Engineer: The target is human calcium homeostasis endoplasmic reticulum protein (CHERP), taken as this sequence: ETQLDMNEFDNLLQPIIDTCTKDAISAGKNWMFSNAKSPPHCELMAGHLRNRITADGAHFELRLHLIYLINDVLHHCQRKQARELLAALQKVVVPIYCTSFLAVEEDKQQKIARLLQLWEKNGYFDDSIIQQLQSPALGLG

The starting binder is an antibody Fv: VH: EVQLVQSGAEVKKPGESLRISCKGSGYTFTTYYIHWVRQAPGQGLEWMGAINPSGGTTGYNQKFKGRVTISADKSISTAYLQWSSLKASDTAMYYCARDYWEDEEEYFDYWGQGTLVTVSS VL: AIQLTQSPSSLSASVGDRVTITCSATEQVNKLYWYLQKPGQSPQLLIYDDSNRATGVPDRFSGSGSGTDFTLKISRVEAEDVGVYYCQQWNQYPLTFGQGTKVEIK

This is the structural model for those sequences.
Amino acid sequence: ETQLDMNEFDNLLQPIIDTCTKDAISAGKNWMFSNAKSPPHCELMAGHLRNRITADGAHFELRLHLIYLINDVLHHCQRKQARELLAALQKVVVPIYCTSFLAVEEDKQQKIARLLQLWEKNGYFDDSIIQQLQSPALGLG
Amino acid sequence: EVQLVQSGAEVKKPGESLRISCKGSGYTFTTYYIHWVRQAPGQGLEWMGAINPSGGTTGYNQKFKGRVTISADKSISTAYLQWSSLKASDTAMYYCARDYWEDEEEYFDYWGQGTLVTVSS
Amino acid sequence: AIQLTQSPSSLSASVGDRVTITCSATEQVNKLYWYLQKPGQSPQLLIYDDSNRATGVPDRFSGSGSGTDFTLKISRVEAEDVGVYYCQQWNQYPLTFGQGTKVEIK
């Protein structure tokens, strides 16, 4: 049975949500890599982030700061060739990005859009995923 | 205005101890890592290590681990680089630099003026 | 550690010349930086994340490249551009610098 200490995960996510420091991001990322024991473990972590970010009523800072965590994890997945965690994040990135992008106005959208530019440059996602991210309303539906 | 002001030049003999300083002003000192970079005479730049002043967590280039100690006193917004026993090969200019990080952008945005350390008999 | 090798080690240019400096890494890098250290000064950032100009850096400076091969270009060099140029990677610790490229302006 695949199990993770989600209370521990949420305790590490809260400082990211509140202040989003380099240390808070690093602690969350390190926890995720330490717990990336199998594809089901990776999918539980990725799904948890999707659920937190896409929840009705999630405020912008929560969404943005957890997307910054995802960005840091993607970078390290590519460097460490952590295929299973990368694949799990690839499955959830469209609802995460598109929900967050559509929830805000242009100046905050620009912060989120900078991440898409970086993700394209670094090759984290295939063309089908990138196309959906580039058209957020279509990506959700 | 953000400034990193380093302590003055030092002339020392091999075997002596030394602590040089980097004082940050114009910002919340504990928000940003401070890195140390050295430049031996006529040579290029070499990263030595860094400290998070908030909790005192350090990281070192393995080349210098055990040779230097990086520390900070957040109550006076100051980072330190310290040797317990200097060698002639420690003769160099030493810079501190602030690690700016916001919105997933990271770079050294401010540098100290440098501290020249000369170690000779 | 990721080693960075710059080319050329030095060059002499006239005002208005185009200057090209290259940086080769021993592994793939996507956080590549360029600095200028003017005579007697601390290093100053020119380019971060391969191609982004730092605040206040003139548009005659441009960075490009990906993977292991990167380039800094000065489209029309000015007298104030004299100094030593360094590339630096932030993909992994220890952070490492290239050996430097000395640019003289005649």

Where do they meet?

Analyst: All the structures and binding effects here are predictions, with no measurements behind them. Numbering runs sequentially along each chain.

The site is mostly helical. Target K22 forms salt bridges with the antibody's heavy D99 and E106 and lies against heavy Y33 and W101, while target D23 takes hydrogen bonds from heavy Y33 and N52. Heavy D103 and E104 meet target Y68, and the light chain reaches target H75, K121 and N122.

Engineer: The first candidate is light Q92N, in CDR-L3. The glutamine has no lasting contact with the target. What does shortening it do?

Analyst: It is predicted to be severely damaging and is not kept. The model finds no reliable pose, so there are no contacts to explain why.

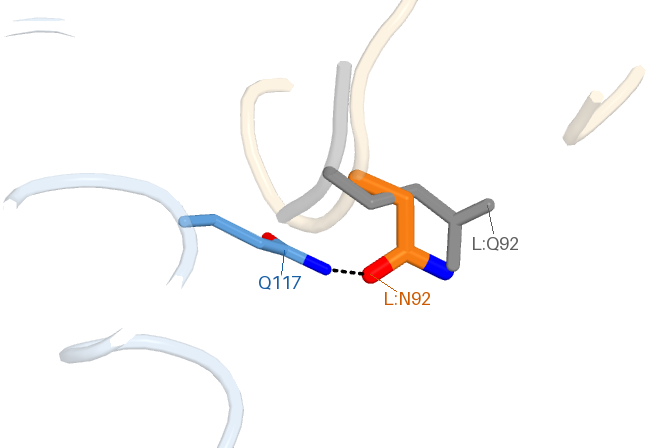
Light Q92N, with the old binder laid onto the new pose, shows the old side chain in gray, the new in orange and target Q117 in blue. Only one of the repeated predictions is pictured each time, with dashes for its possible hydrogen bonds; the text follows the consensus of the predictions, so the two can differ.

Engineer: What about light Q92R, which gives that position a positive charge?

Analyst: Predicted affinity falls, and the start remains the incumbent. The pose is again uncertain. Repulsion from target R79 is plausible, but only a guess.

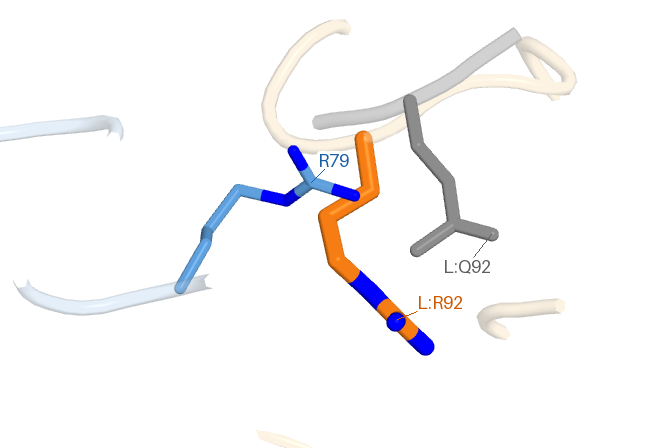
Light Q92R is shown with target R79.

Engineer: Heavy D103, in CDR-H3, rests against target Y68 and hydrogen-bonds to it. How does heavy D103L fare?

Analyst: The substitution is predicted to be neutral and is not kept. The pose shifts, with leucine touching target Y68, N71, L115 and L118, and heavy E102 engaging target Y68 and R114. Hydrogen bonds from heavy E104 to target N71 and from light N30 to target N122 disappear, so gains and losses may cancel.

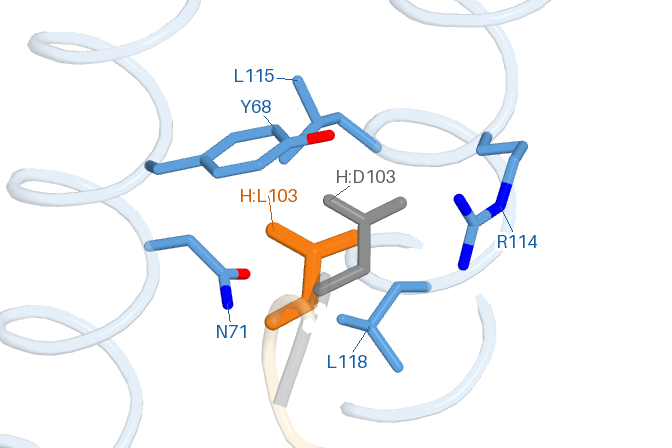
Heavy D103L, with the old binder overlaid on the new pose, is shown among target Y68, N71, R114, L115 and L118.

Engineer: Back at the glutamine without a steady partner, what happens with light Q92D?

Analyst: Predicted affinity rises, and this candidate becomes the incumbent. The aspartate lies against target R79 and forms a salt bridge, while light N30 moves its hydrogen bond from target N122 to Q78. Asparagine is nearly the same size and fares badly, so the negative charge probably makes the difference.

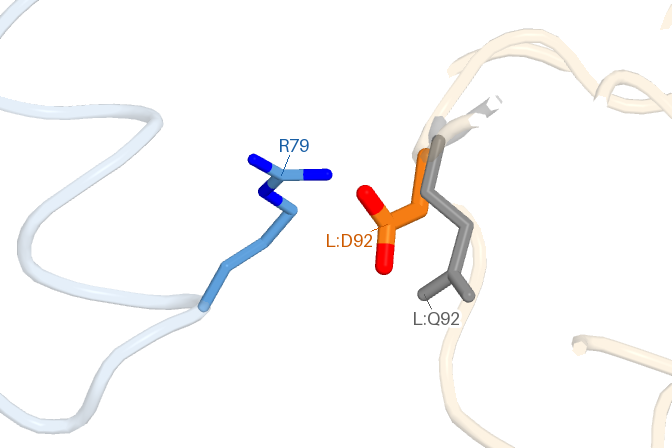
Light Q92D is shown with target R79.

Engineer: Light K31, in CDR-L1, only grazes target H75 in this incumbent. What does light K31W do?

Analyst: It is predicted to be tolerated, with no advantage, so lysine stays. Tryptophan settles against target Q78 and R79 in a different pose, perhaps because of its bulk.

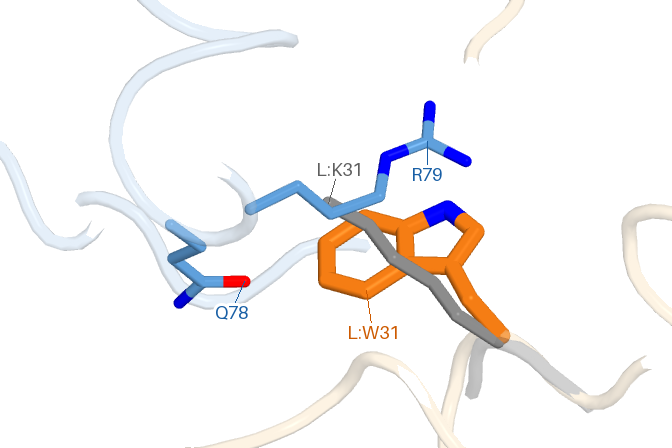
Light K31W, with the old binder laid onto the new pose, appears beside target Q78 and R79.

Engineer: Light D50, in CDR-L2, forms a salt bridge with target K121. What about light D50E?

Analyst: It is predicted to be deleterious, and the incumbent stands. The bridge survives and heavy W101 gains contact with target T21, but heavy Y33 loses its packing against target K22, heavy E105 its salt bridge to target R114, and light N30 its hydrogen bond to target Q78. The longer acid may nudge the rest of the interface out of place.

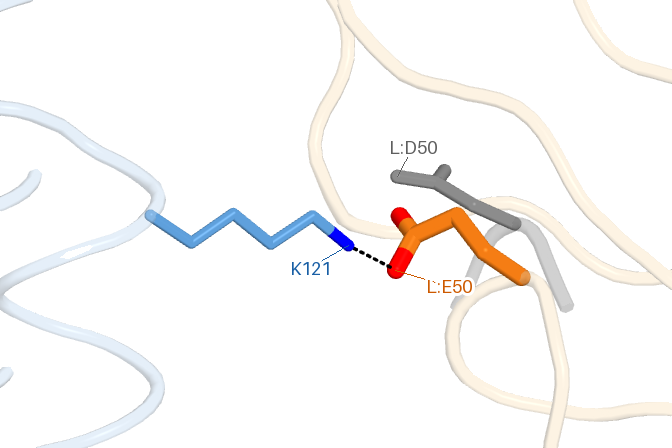
Light D50E is shown with target K121.

Engineer: And light K31S, shrinking the lysine that skims target H75?

Analyst: That candidate is less likely to bind, by the model, and is dropped. Serine makes no lasting target contact. Heavy W101 also loses its packing against target K22, and heavy E105 its salt bridge to target R114. Serine may be too small to support the interface here.

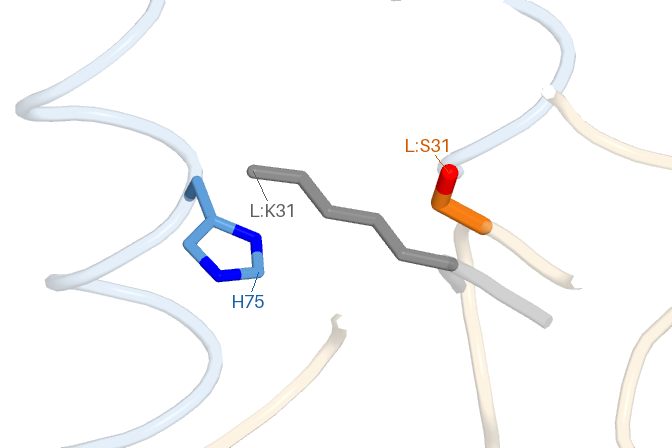
Light K31S is shown with target H75.

Engineer: Light K31Y replaces the same lysine with tyrosine. What is the outcome?

Analyst: It is predicted to be beneficial and joins light Q92D in the incumbent. The ring packs against target H75. Light N30 gains packing and a hydrogen bond with that histidine, plus a backbone hydrogen bond with target K121. Tyrosine plausibly fills space that serine cannot, without the rearrangement that comes with tryptophan.

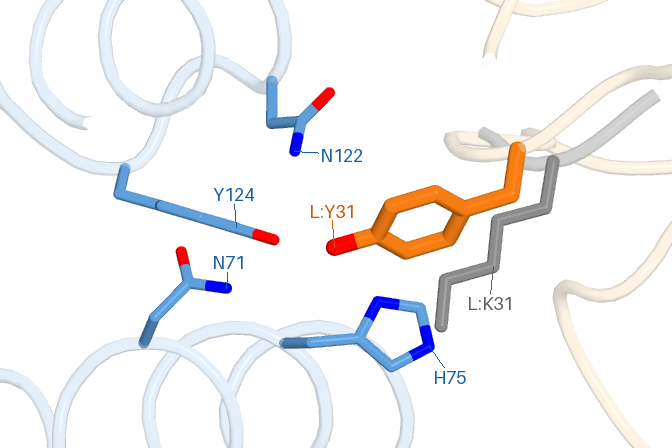
Light K31Y is shown among target N71, H75, N122 and Y124.

Engineer: Light N91, in CDR-L3, touches target H75 and shares a backbone hydrogen bond with it. What about light N91D?

Analyst: The substitution is predicted to be advantageous and is carried forward. Aspartate makes the same contacts, so they do not explain the gain. Longer-range attraction to nearby target R79 is one possibility.

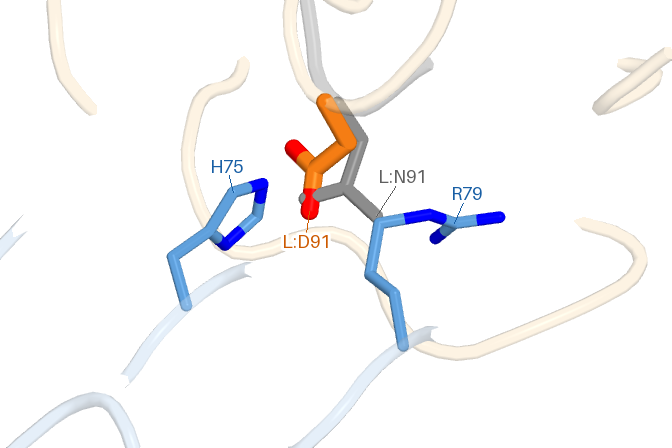
Light N91D is shown with target H75 and R79.

Engineer: Heavy D103 now has a salt bridge to target K111, besides its packing and hydrogen bond with target Y68. How does heavy D103A compare?

Analyst: Predicted affinity is about the same, and the incumbent stands. Alanine still touches target Y68 but gives up the polar contacts. Heavy E104 takes over the salt bridge to target R114 from heavy E105, and light Y31 reaches target L118. Such adjustments may offset the losses.

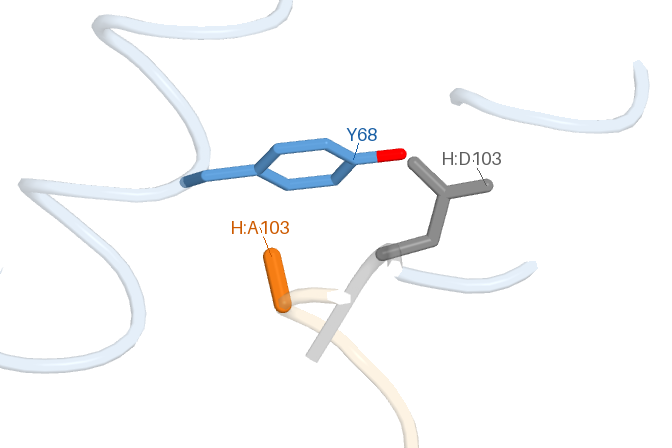
Heavy D103A, with the old binder overlaid on the new pose, appears beside target Y68.

Engineer: And heavy D103I, a branched hydrophobic residue in place of that aspartate?

Analyst: It too is predicted to be neutral and is set aside. Isoleucine lies against target Y68, and heavy E104 again replaces heavy E105 at target R114, while light N30 lets go of target H75. Hydrophobic bulk appears to buy nothing here.

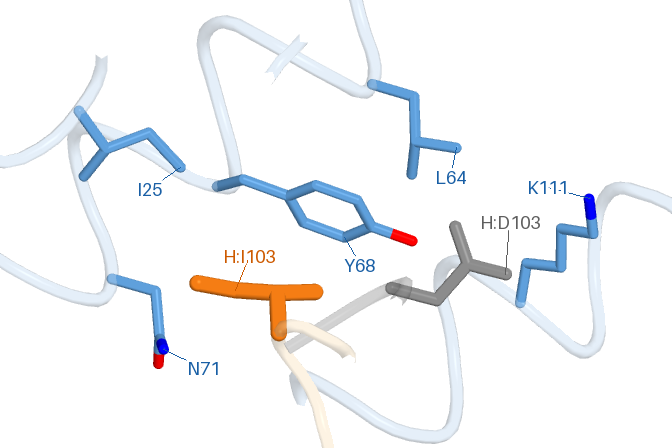
Heavy D103I is shown among target I25, L64, Y68, N71 and K111.

Engineer: Heavy D103G removes the side chain that meets target Y68 and K111. What follows?

Analyst: This candidate is more likely to bind, by the model, and becomes the incumbent. Glycine only brushes target Y68. Heavy E104 gains a salt bridge to target R114, and light Y31 a hydrogen bond to target N122. Since leucine, alanine and isoleucine bring no gain, removing the charge seems insufficient. Glycine may allow a backbone shape that places its neighbours better.

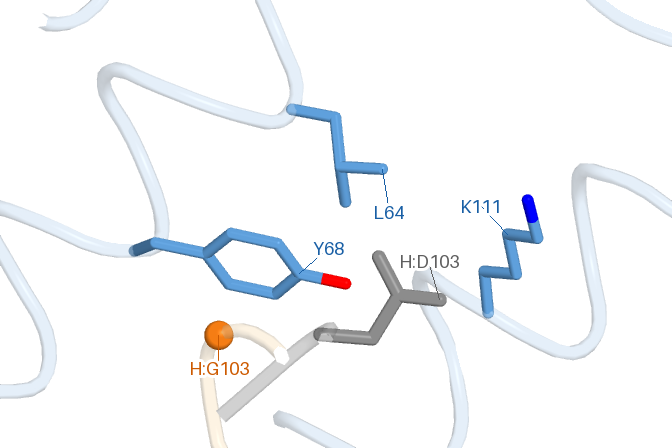
Heavy D103G is shown with target L64, Y68 and K111.

Engineer: Light D92 sits against target R79 in a salt bridge. What does light D92E do?

Analyst: Predicted affinity is essentially unchanged, so aspartate stays. Glutamate keeps the packing and the bridge, and light D91 now also pairs with target R79. Charge seems to matter more than length here.

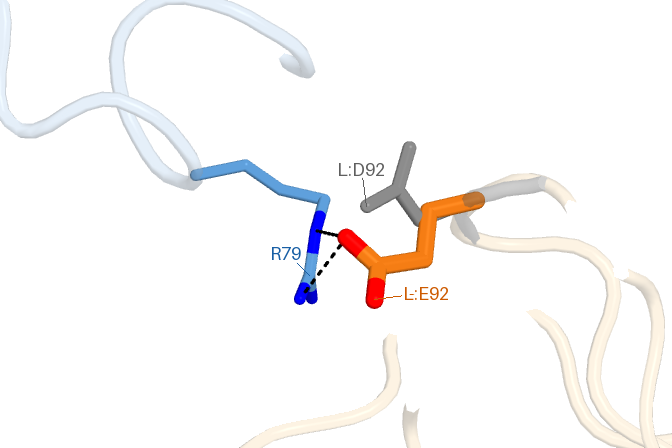
Light D92E is shown with target R79.

Engineer: Heavy E104, in CDR-H3, lies against target Y68, L115 and L118 and pairs with target R114. How does heavy E104I fare?

Analyst: It is predicted to be neutral and is not adopted. Isoleucine touches the same residues and target N71, but cannot form the salt bridge. Light D49 and D91 gain bridges to target K121 and R79 respectively, while light N30 loses hydrogen bonds to target H75 and Y124. The trade appears even.

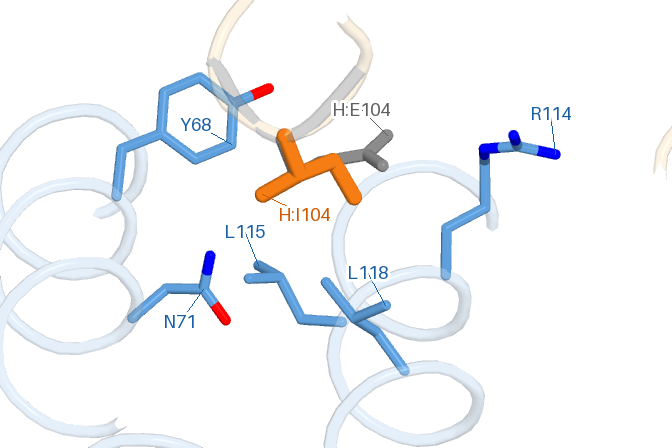
Heavy E104I is shown among target Y68, N71, R114, L115 and L118.

Engineer: Which candidate is best overall?

Analyst: The one carrying heavy D103G with light K31Y, N91D and Q92D. Its predicted affinity is far above the start's, and its interface is modelled with confidence. Its sequence is: VH: EVQLVQSGAEVKKPGESLRISCKGSGYTFTTYYIHWVRQAPGQGLEWMGAINPSGGTTGYNQKFKGRVTISADKSISTAYLQWSSLKASDTAMYYCARDYWEGEEEYFDYWGQGTLVTVSS VL: AIQLTQSPSSLSASVGDRVTITCSATEQVNYLYWYLQKPGQSPQLLIYDDSNRATGVPDRFSGSGSGTDFTLKISRVEAEDVGVYYCQQWDDYPLTFGQGTKVEIK

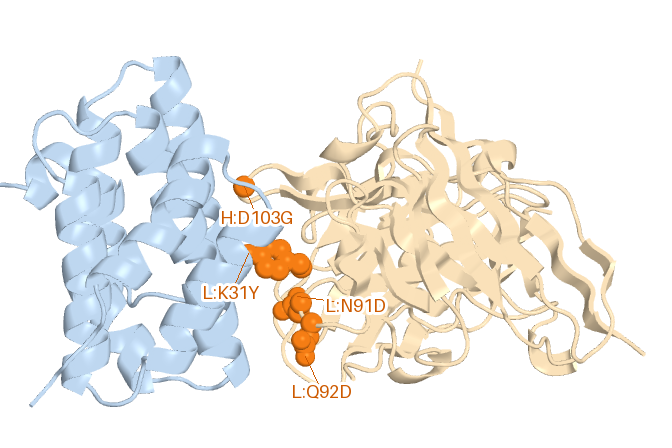
The final complex shows the target in pale blue, the binder in pale orange and the side chains that differ from the start as orange spheres.

Engineer: What does this target want from a binder?

Analyst: The predictions favor acids facing its basic residues: light D50 at target K121, and either acid at light 92 for target R79, with aspartate at light 91 beside it. Heavy D99 and E106 pair with target K22, heavy Y33, N52 and W101 hold the patch around target K22 and D23, and light N30 hydrogen-bonds to target H75, Q78 and Y124, though no substitution tests those positions. Tyrosine suits light 31 against target H75, glycine suits heavy 103 beside target Y68, and heavy 104 accepts glutamate or isoleucine. The predictions argue against asparagine or arginine at light 92, serine at light 31, and the longer acid at light 50.